# Substitutions in a minibinder designed against a DUF2203 family protein

The target was a DUF2203 family protein from Bacteria candidate phyla.

Target sequence: MERIRNKIFSVEEANHMIPYLTQAMGSLTTMAREIGALQREMKVLGAIESSGATSRNQDVRSLRENEARCARLLEEFRAALQEVASNGCVLRDLDLGLVDFYTMARDRVVCLCWRIGEPRVMHWHPTDEGFSGRRPLAELP

Starting binder sequence: SLDREELARLIEIVERLLEKLTDPNDYIMAQNIVNVLYSIEDNGPDFSIYVEDGYLYIDWPLSGGPASLVADVEKSDAFDEIVEFVEGN

Predicted structure:
């Protein structure tokens, strides 16, 4: 497993990541949706096969095709996620579109907080809080 | 608080989880956990890890700040082994 180096961002550096993150988060979201859909279909087909009553050659073939496609998408998802992390960005929640960046405020580390759709970094929170604790950037010590 | 051997065992648990996880949201959380553990391993093992109100925290005094919230471990039972390890130590 390749180690991720800690990166301390300025607000400007974090804002420069937004075009990349917007694209990366969209791609990750699309892949996650497809993975979920395949997994749900594989669960249905697997239940039919286990029952033994209605298994057909087409159902077995569809199950294997979905398994292969799902495995390829998982590999792609993991690689894309690793790329985001290798830039020092911390993806917190894909569904809500939340990304944190570590920054230095005086003598302590805090999180700059960005949600997809926000035009720039406008919030921060202490490292022991999450999205619900985010505060306007103007209040940063 | 955990020593170097306990940190290594926790990293192994999370790495095995990453090999098995197929849910994208669970994978994101596990990756975030292991990345913090790698940072601790690189920079010194004096740390504590605990669960409070369904959240996993890592308190690493050399970071200069308060504990870090690293995961919401009530979202999924995929993290039960991590929680059991943390609460058993």
């Amino acid at each position: 497993m390749e180690r991720i180096r800690n990166k301390i961002f300025s607000v400007e550096e974090a804002n420069h990541m937004i075009p990349y993150l917007t694209q990366a988060m969209g791609s990750l979201t699309t892949m996650a949706r497809e993975i979920g859909a395949l997994q749900r279909e594989m669960k249905v087909l697997g239940a039919i096969e286990s029952s033994g009553a209605t298994s057909r050659n087409q159902d077995v073939r569809s199950l294997r095709e979905n398994e292969a496609r799902c495995a390829r998408l998982l590999e792609e998802f993991r690689a894309a996620l690793q790329e985001v992390a290798s830039n020092g960005c911390v993806l917190r929640d894909l569904d809500l579109g939340l990304v944190d960046f570590y920054t230095m405020a005086r003598d302590r580390v805090v999180c700059l907080c960005w949600r997809i759709g926000e035009p720039r970094v406008m919030h921060w929170h202490p490292t022991d809080e999450g999205f619900s604790g985010r505060r306007p950037l103007a209040e940063l010590p | 608080s955990l020593d170097r051997e306990e940190l290594a065992r926790l990293i192994e648990i999370v790495e095995r989880l990453l090999e098995k996880l197929t849910d994208p949201n669970d994978y994101i959380m596990a990756q975030n956990i292991v990345n913090v553990l790698y940072s601790i391993e690189d920079n010194g093992p004096d740390f504590s890890i605990y669960v409070e109100d369904g959240y996993l925290y890592i308190d690493w005094p050399l970071s200069g700040g308060p504990a870090s919230l690293v995961a919401d471990v009530e979202k999924s039972d995929a993290f039960d082994e991590i929680v059991e390890f943390v609460e058993g130590n």

All structures and binding changes described here were predicted computationally, and none was observed experimentally.

## Trial 1

The starting design, as the first template, received E19D, N25H, I28M and N35D. Helix 1 residue E19 grazed target R78. N25 hydrogen-bonded to target D95, and in helix 2, I28 lay against target F77, L81, L91 and L94, and N35 against I4.

Computed binding was essentially unchanged, and the template stayed. H25 kept the hydrogen bond and M28 exchanged target F77 for R92, suggesting that this largely hydrophobic patch accepted another nonpolar side chain of similar size.

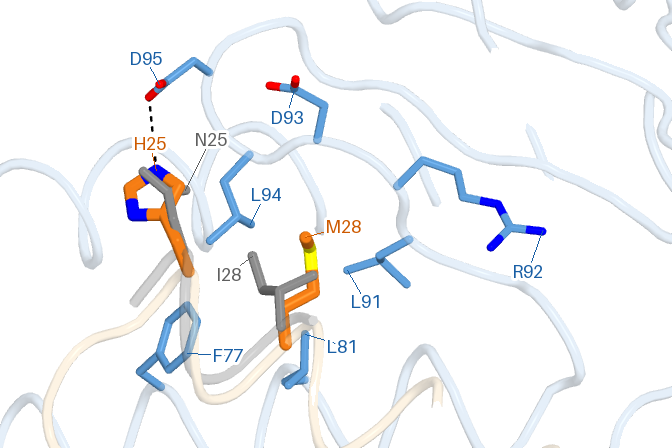
I28M and N25H near target F77, L81, L91, L94 and D95, with old side chains gray, new ones orange and target residues blue. Dashes in these pictures mark polar contacts in a single prediction; a bond that most other predictions lack is treated as absent in the text.

## Trial 2

P24M, I28V, Q31D and L69Y were combined. At the start of helix 2, P24 nestled against target A32, I35 and F77. I28 occupied the neighboring hydrophobic patch, Q31 touched target L81, and L69 in strand 3 made a backbone hydrogen bond with target T127.

The variant was a far poorer predicted binder and was discarded. It could not be placed reliably, so disrupted hydrophobic packing was only one possible cause.

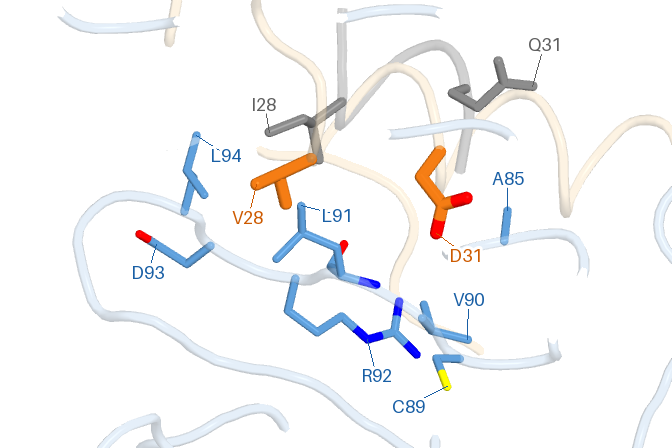
I28V and Q31D laid onto the template's pose, near target L91, R92 and L94.

## Trial 3

This trial introduced Y27F, Q31I, P66T and A67T. In helix 2, Y27 contacted target R78 and L81, and Q31 touched L81. The strand 3 backbone at P66 and A67 hydrogen-bonded to target T127.

Computed binding held level, leaving the template in place. F27 and I31 preserved their contacts, while T67 met target Y102, V109 and T127. Binder S68 gained a backbone hydrogen bond to target T127, perhaps compensating for those lost.

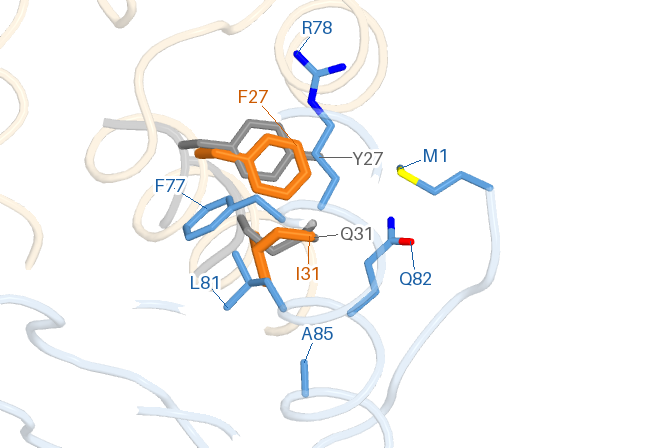
Y27F and Q31I beside target R78 and L81.

## Trial 4

The substitutions were E19D, D23N, Y27Q and A67H. E19 and loop residue D23 brushed target R78 and Q39, respectively. Y27 lay against target R78 and L81, and the A67 backbone bonded to T127 and D128.

Predicted binding was comparable, and none was retained. Q27 contacted target F77 and R78, so an aromatic ring seemed dispensable there. H67 hydrogen-bonded to target T127 and D128, possibly offsetting contacts lost by binder Y57 and P66.

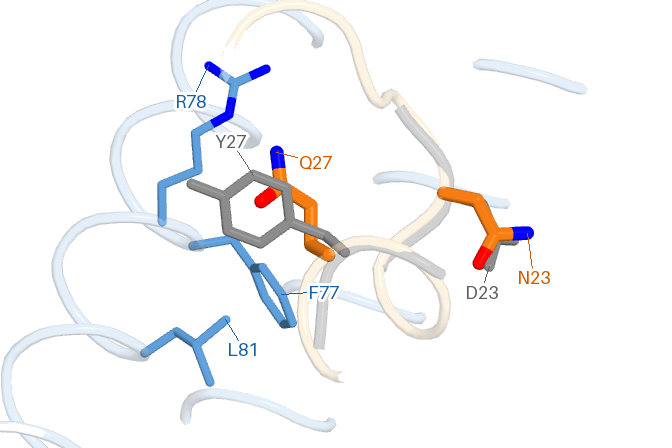
Y27Q and D23N near target F77, R78 and L81.

## Trial 5

T22V was paired with E41R. Loop residue T22 touched target L74 and made a backbone hydrogen bond to Q39, while E41 in helix 2 formed a salt bridge with target R3.

Computed binding scarcely moved, and the template stood. V22, shaped much like threonine, kept both contacts. R41 put a like charge beside target R3, suggesting that the original salt bridge contributed little.

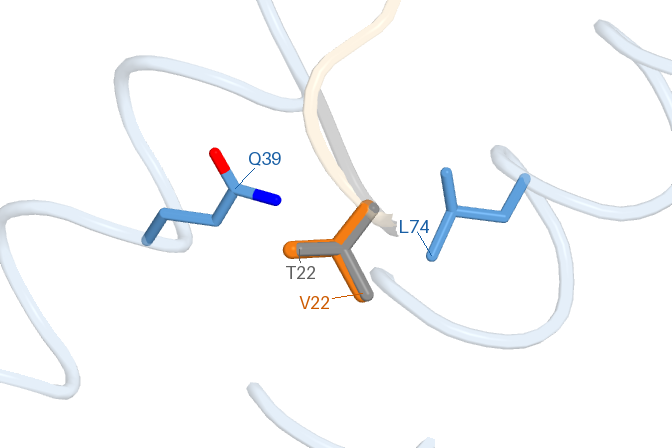
T22V beside target Q39 and L74.

## Trial 6

Y38Q and S63N replaced a helix 2 tyrosine resting on target R3 and a loop serine skimming target V109.

The variant was an equivalent predicted binder and was not adopted. Q38 still rested on target R3, apparently standing in for the ring, and N63 made only glancing contacts.

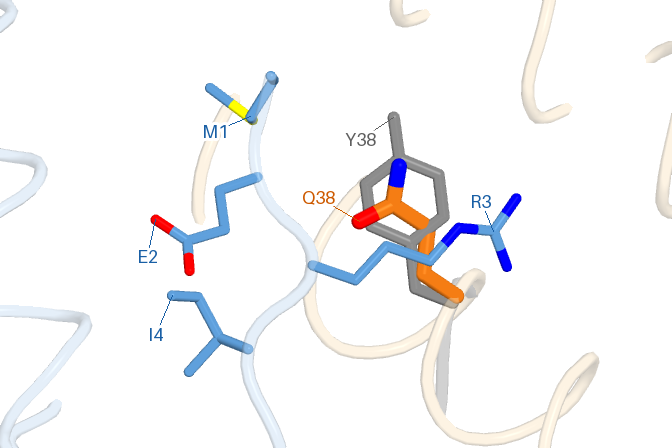
Y38Q beside target R3 and I4.

## Trial 7

S39G removed a helix 2 side chain that lightly touched target I4 and N6.

No clear change in computed binding followed, and serine stayed. G39 made no persistent contact, implying that the serine had added little.

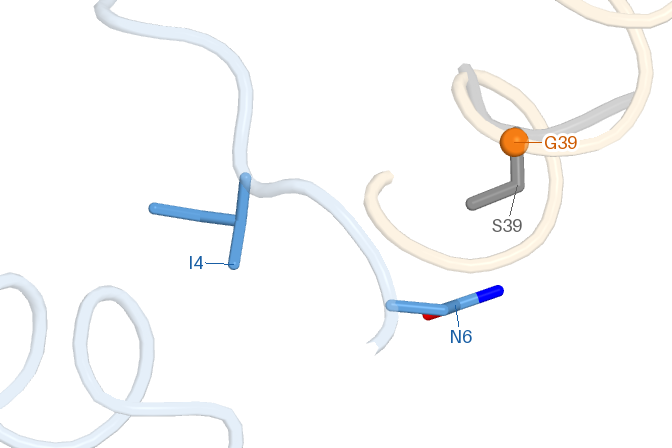
S39G near target I4 and N6.

## Trial 8

Y57F deleted the hydroxyl from a strand 2 residue lying against target D128.

Predicted binding remained similar, as the hydroxyl was evidently unnecessary: F57 kept the contact. The template was unchanged.

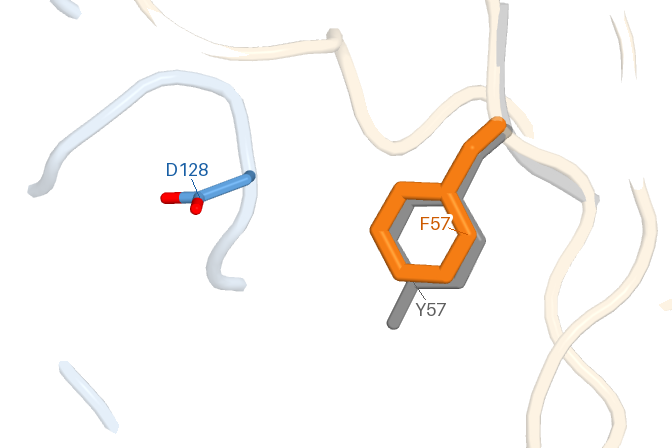
Y57F beside target D128.

## Trial 9

V36A shortened a helix 2 residue with no lasting target contact.

Computed binding went up, and the variant became the template. A36 also stayed clear of the target, although binder D42 now touched target R5. The contacts did not readily explain the gain; alanine's greater helix propensity may have helped.

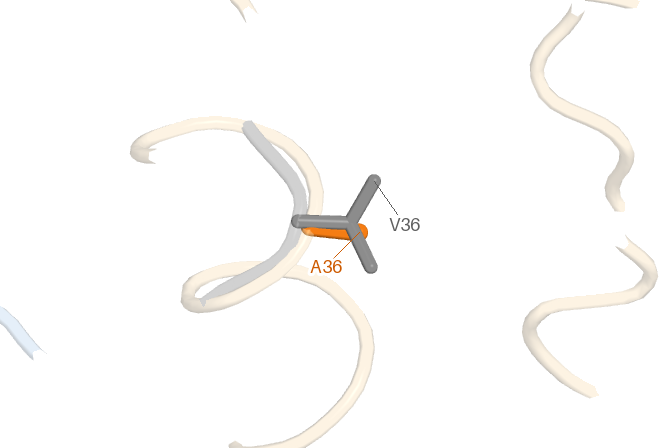
V36A, with no target residue close enough to be drawn.

## Trial 10

Y27M and K75Y were made together. Y27 contacted target R78 and L81, and loop residue K75 formed a salt bridge with target D93.

Computed binding was about the same, and neither was kept. M27 lay against target F77 and R78, while Y75 lost steady contact. New hydrogen bonds from binder L18 and S39 may have balanced that loss.

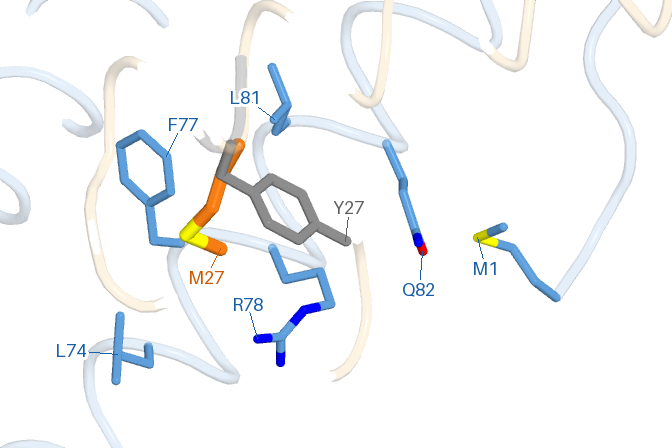
Y27M near target F77, R78 and L81.

## Trial 11

L21F, T22W, E41R and L69F were introduced. The backbones of L21, T22 and L69 hydrogen-bonded to target R78, Q39 and T127, respectively, and E41 paired with target R3.

Computed binding went down sharply, and the variant was dropped. The binder shifted and all these bonds disappeared, leaving F21 against target L74, W22 grazing Q39 and F69 grazing R92. Because E41R had been tolerated in trial 5, the bulky aromatics were likelier causes, perhaps by holding the backbone away from its partners.

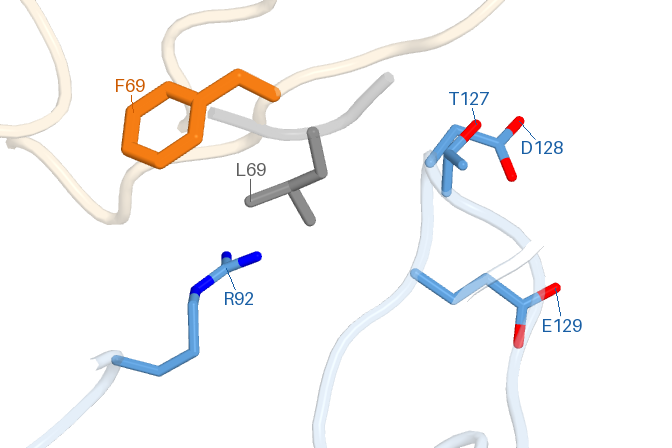
L69F near target R92, T127, D128 and E129.

## Trial 12

This trial combined E19A, at a residue brushing target R78, with N32P, at a helix 2 residue hydrogen-bonded to the backbone of target L91.

The result was a poorer predicted binder, which was set aside. A19 still brushed target R78, whereas P32 touched V90 without the hydrogen bond, and binder Q31 left target L81. Proline, which cannot donate that bond and distorts helices, was the probable cause.

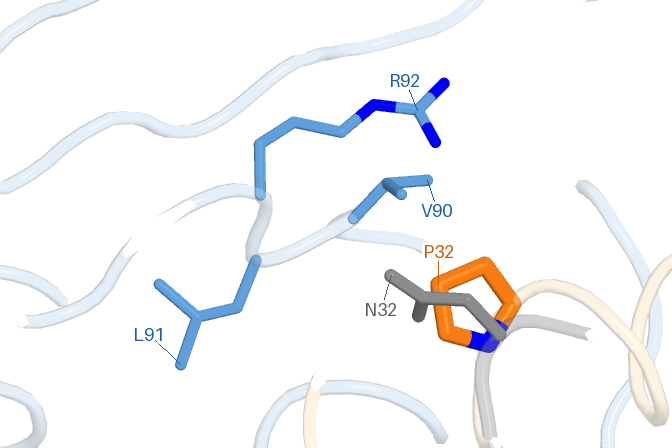
N32P beside target V90, L91 and R92.

## Trial 13

The template received I11E, P24F, E41Y and S68V. I11 in helix 1 had no regular target contact, P24 fitted against target A32, I35 and F77, E41 paired with R3, and S68 in strand 3 skimmed T127.

Computed binding went down steeply, and the variant was rejected. No dependable binding arrangement emerged. As in trial 2, a larger residue at position 24 may have crowded the site, though burying a charge at position 11 could also have damaged the fold.

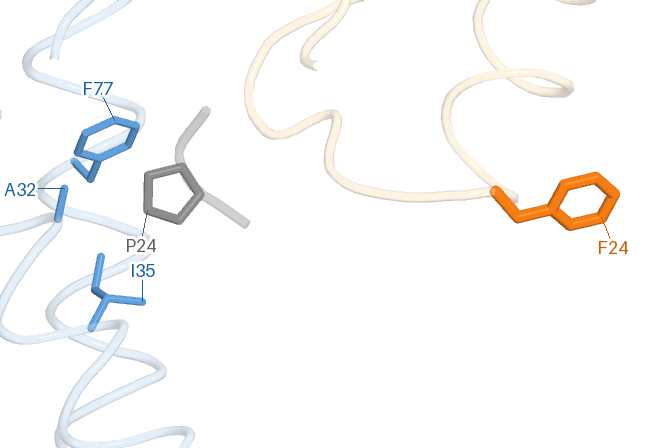
P24F laid onto the template's pose, near target A32, I35 and F77.

## Trial 14

S39D, N43D, Y57R and D80A were tested jointly. S39 now hydrogen-bonded to target N6, and Y57 lay against target D128. N43 in helix 2 and D80 in helix 3 had no stable target contacts.

The variant was a better predicted binder, and all four entered the template. D39 bonded to both the backbone and side chain of target N6, and R57 formed a salt bridge with target D128. D43 and A80 remained uninvolved, and the A67 backbone lost its bonds to the target. The new polar pairings plausibly drove the gain, although no substitution was isolated.

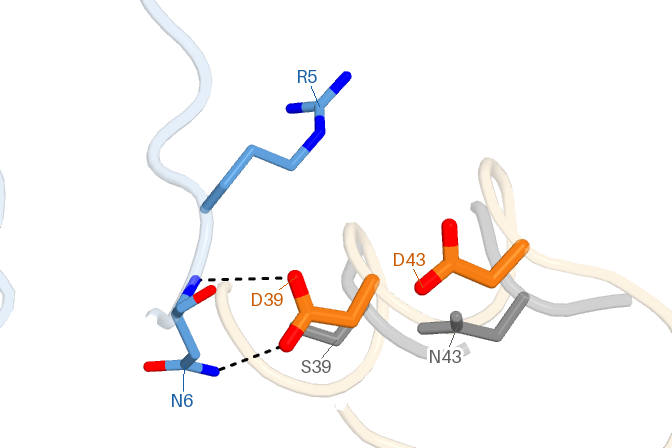
S39D and N43D near target R5 and N6.

## Trial 15

E15A truncated a helix 1 residue that touched target M1.

Computed binding stayed level, and the template was retained. A15 lost this apparently peripheral contact, while binder D42 gained a salt bridge with target R3.

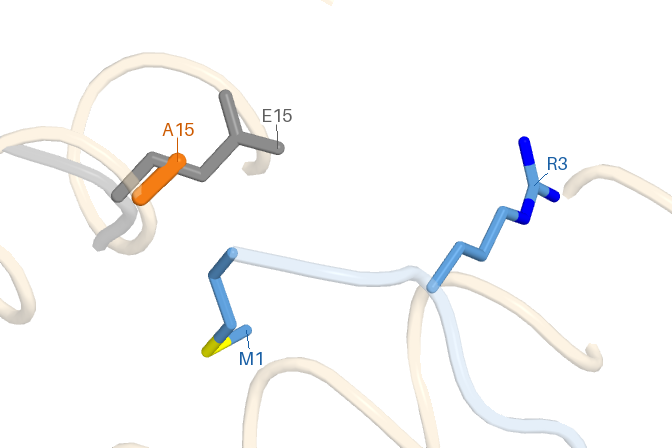
E15A near target M1 and R3.

## Trial 16

N35V was combined with P45T. N35 touched target I4, and loop residue P45 had no consistent target contact.

Computed binding went up, and both were carried forward. V35 contacted target I4, R5 and N6, while T45 stayed away. Binder Q31 gained a hydrogen bond to the target L81 backbone, and D42 paired with target R3. Broader nonpolar packing by valine was the likelier explanation.

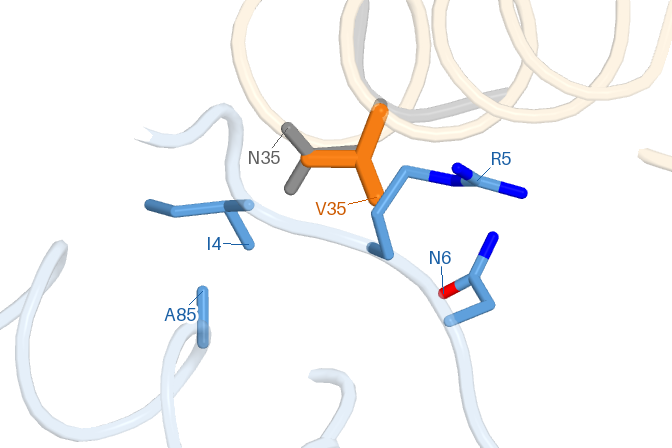
N35V beside target I4, R5 and N6.

## Trial 17

Y27L and A67F were made next. Y27 lay against target R78 and L81 and now hydrogen-bonded to Q82, while A67 touched target V109.

This was a poorer predicted binder, so the template stayed. L27 contacted target F77 and R78, and F67 reached N6, Y102, V109 and T127. However, the Y27 and Q31 hydrogen bonds and the R57 salt bridge were lost. Position 27 had tolerated earlier replacements, so F67 may have displaced its neighbors, unless the tyrosine had become more important in this template.

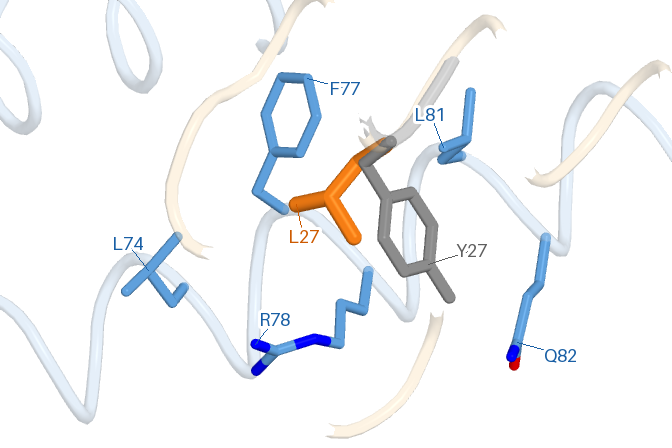
Y27L near target F77, R78, L81 and Q82.

## Trial 18

V35A was paired with P66I. V35 contacted target I4, R5 and N6, while P66 rested on target R108 and made a backbone hydrogen bond with V109.

Computed binding went down, and neither was adopted. A35 reached only target I4, I66 merely grazed V109, and binder D42 and R57 lost salt bridges to target R3 and D128. Weaker packing at either site could have been responsible.

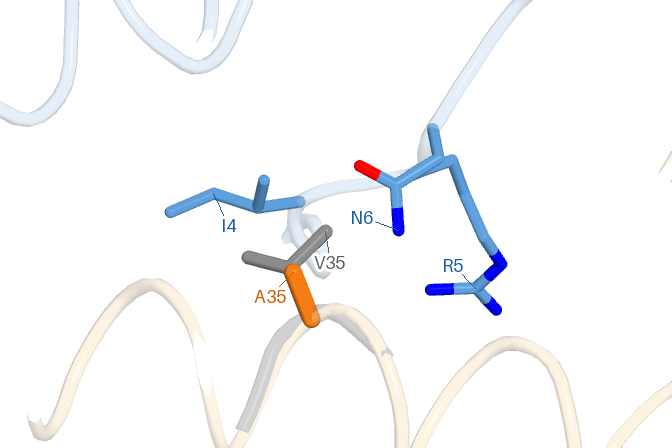
V35A near target I4, R5 and N6.

## Final design and target preferences

The best design came from trial 16. It carried N35V, V36A, S39D, N43D, P45T, Y57R and D80A, and was a far better predicted binder than the start, with a confidently modelled interface.

Final binder sequence: SLDREELARLIEIVERLLEKLTDPNDYIMAQNIVVALYDIEDDGTDFSIYVEDGYLRIDWPLSGGPASLVADVEKSDAFAEIVEFVEGN

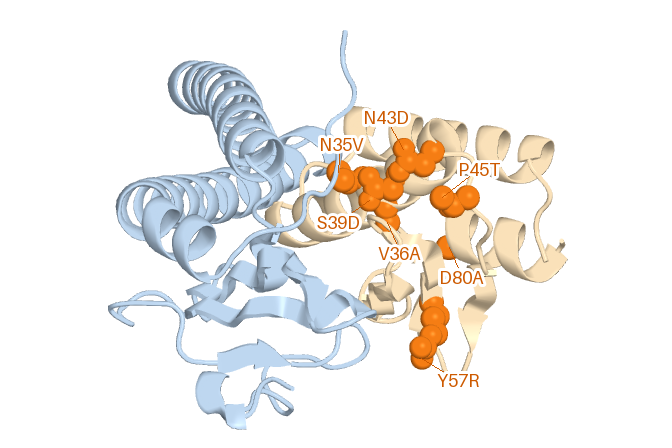
The final complex, with the target pale blue, the binder pale orange and side chains differing from the start as orange spheres.

The predictions favored a binder anchored by helix 2, with compact P24 against target A32, I35 and F77, a hydrophobic residue at position 28 against L81, L91 and L94, and N32 bonding to the L91 backbone. Further along, they favored valine at position 35, alanine at 36, and acidic residues facing the target's basic N-terminal segment. In the final model, binder D39 bonded to target N6, D39, D42 and D43 paired with target R5, and E41 and D42 with R3. Binder R57 complemented target D128, while the backbone at positions 21, 22, 66 and 68 bonded to target R78, Q39, V109 and T127.

Binder positions 15, 27, 38 and 41 tolerated change in the templates of earlier trials. The predictions disfavored proline at 32, larger residues at 24, bulky aromatics at 21, 22, 67 and 69, and V35A with P66I, although each of these cautions came from combined substitutions.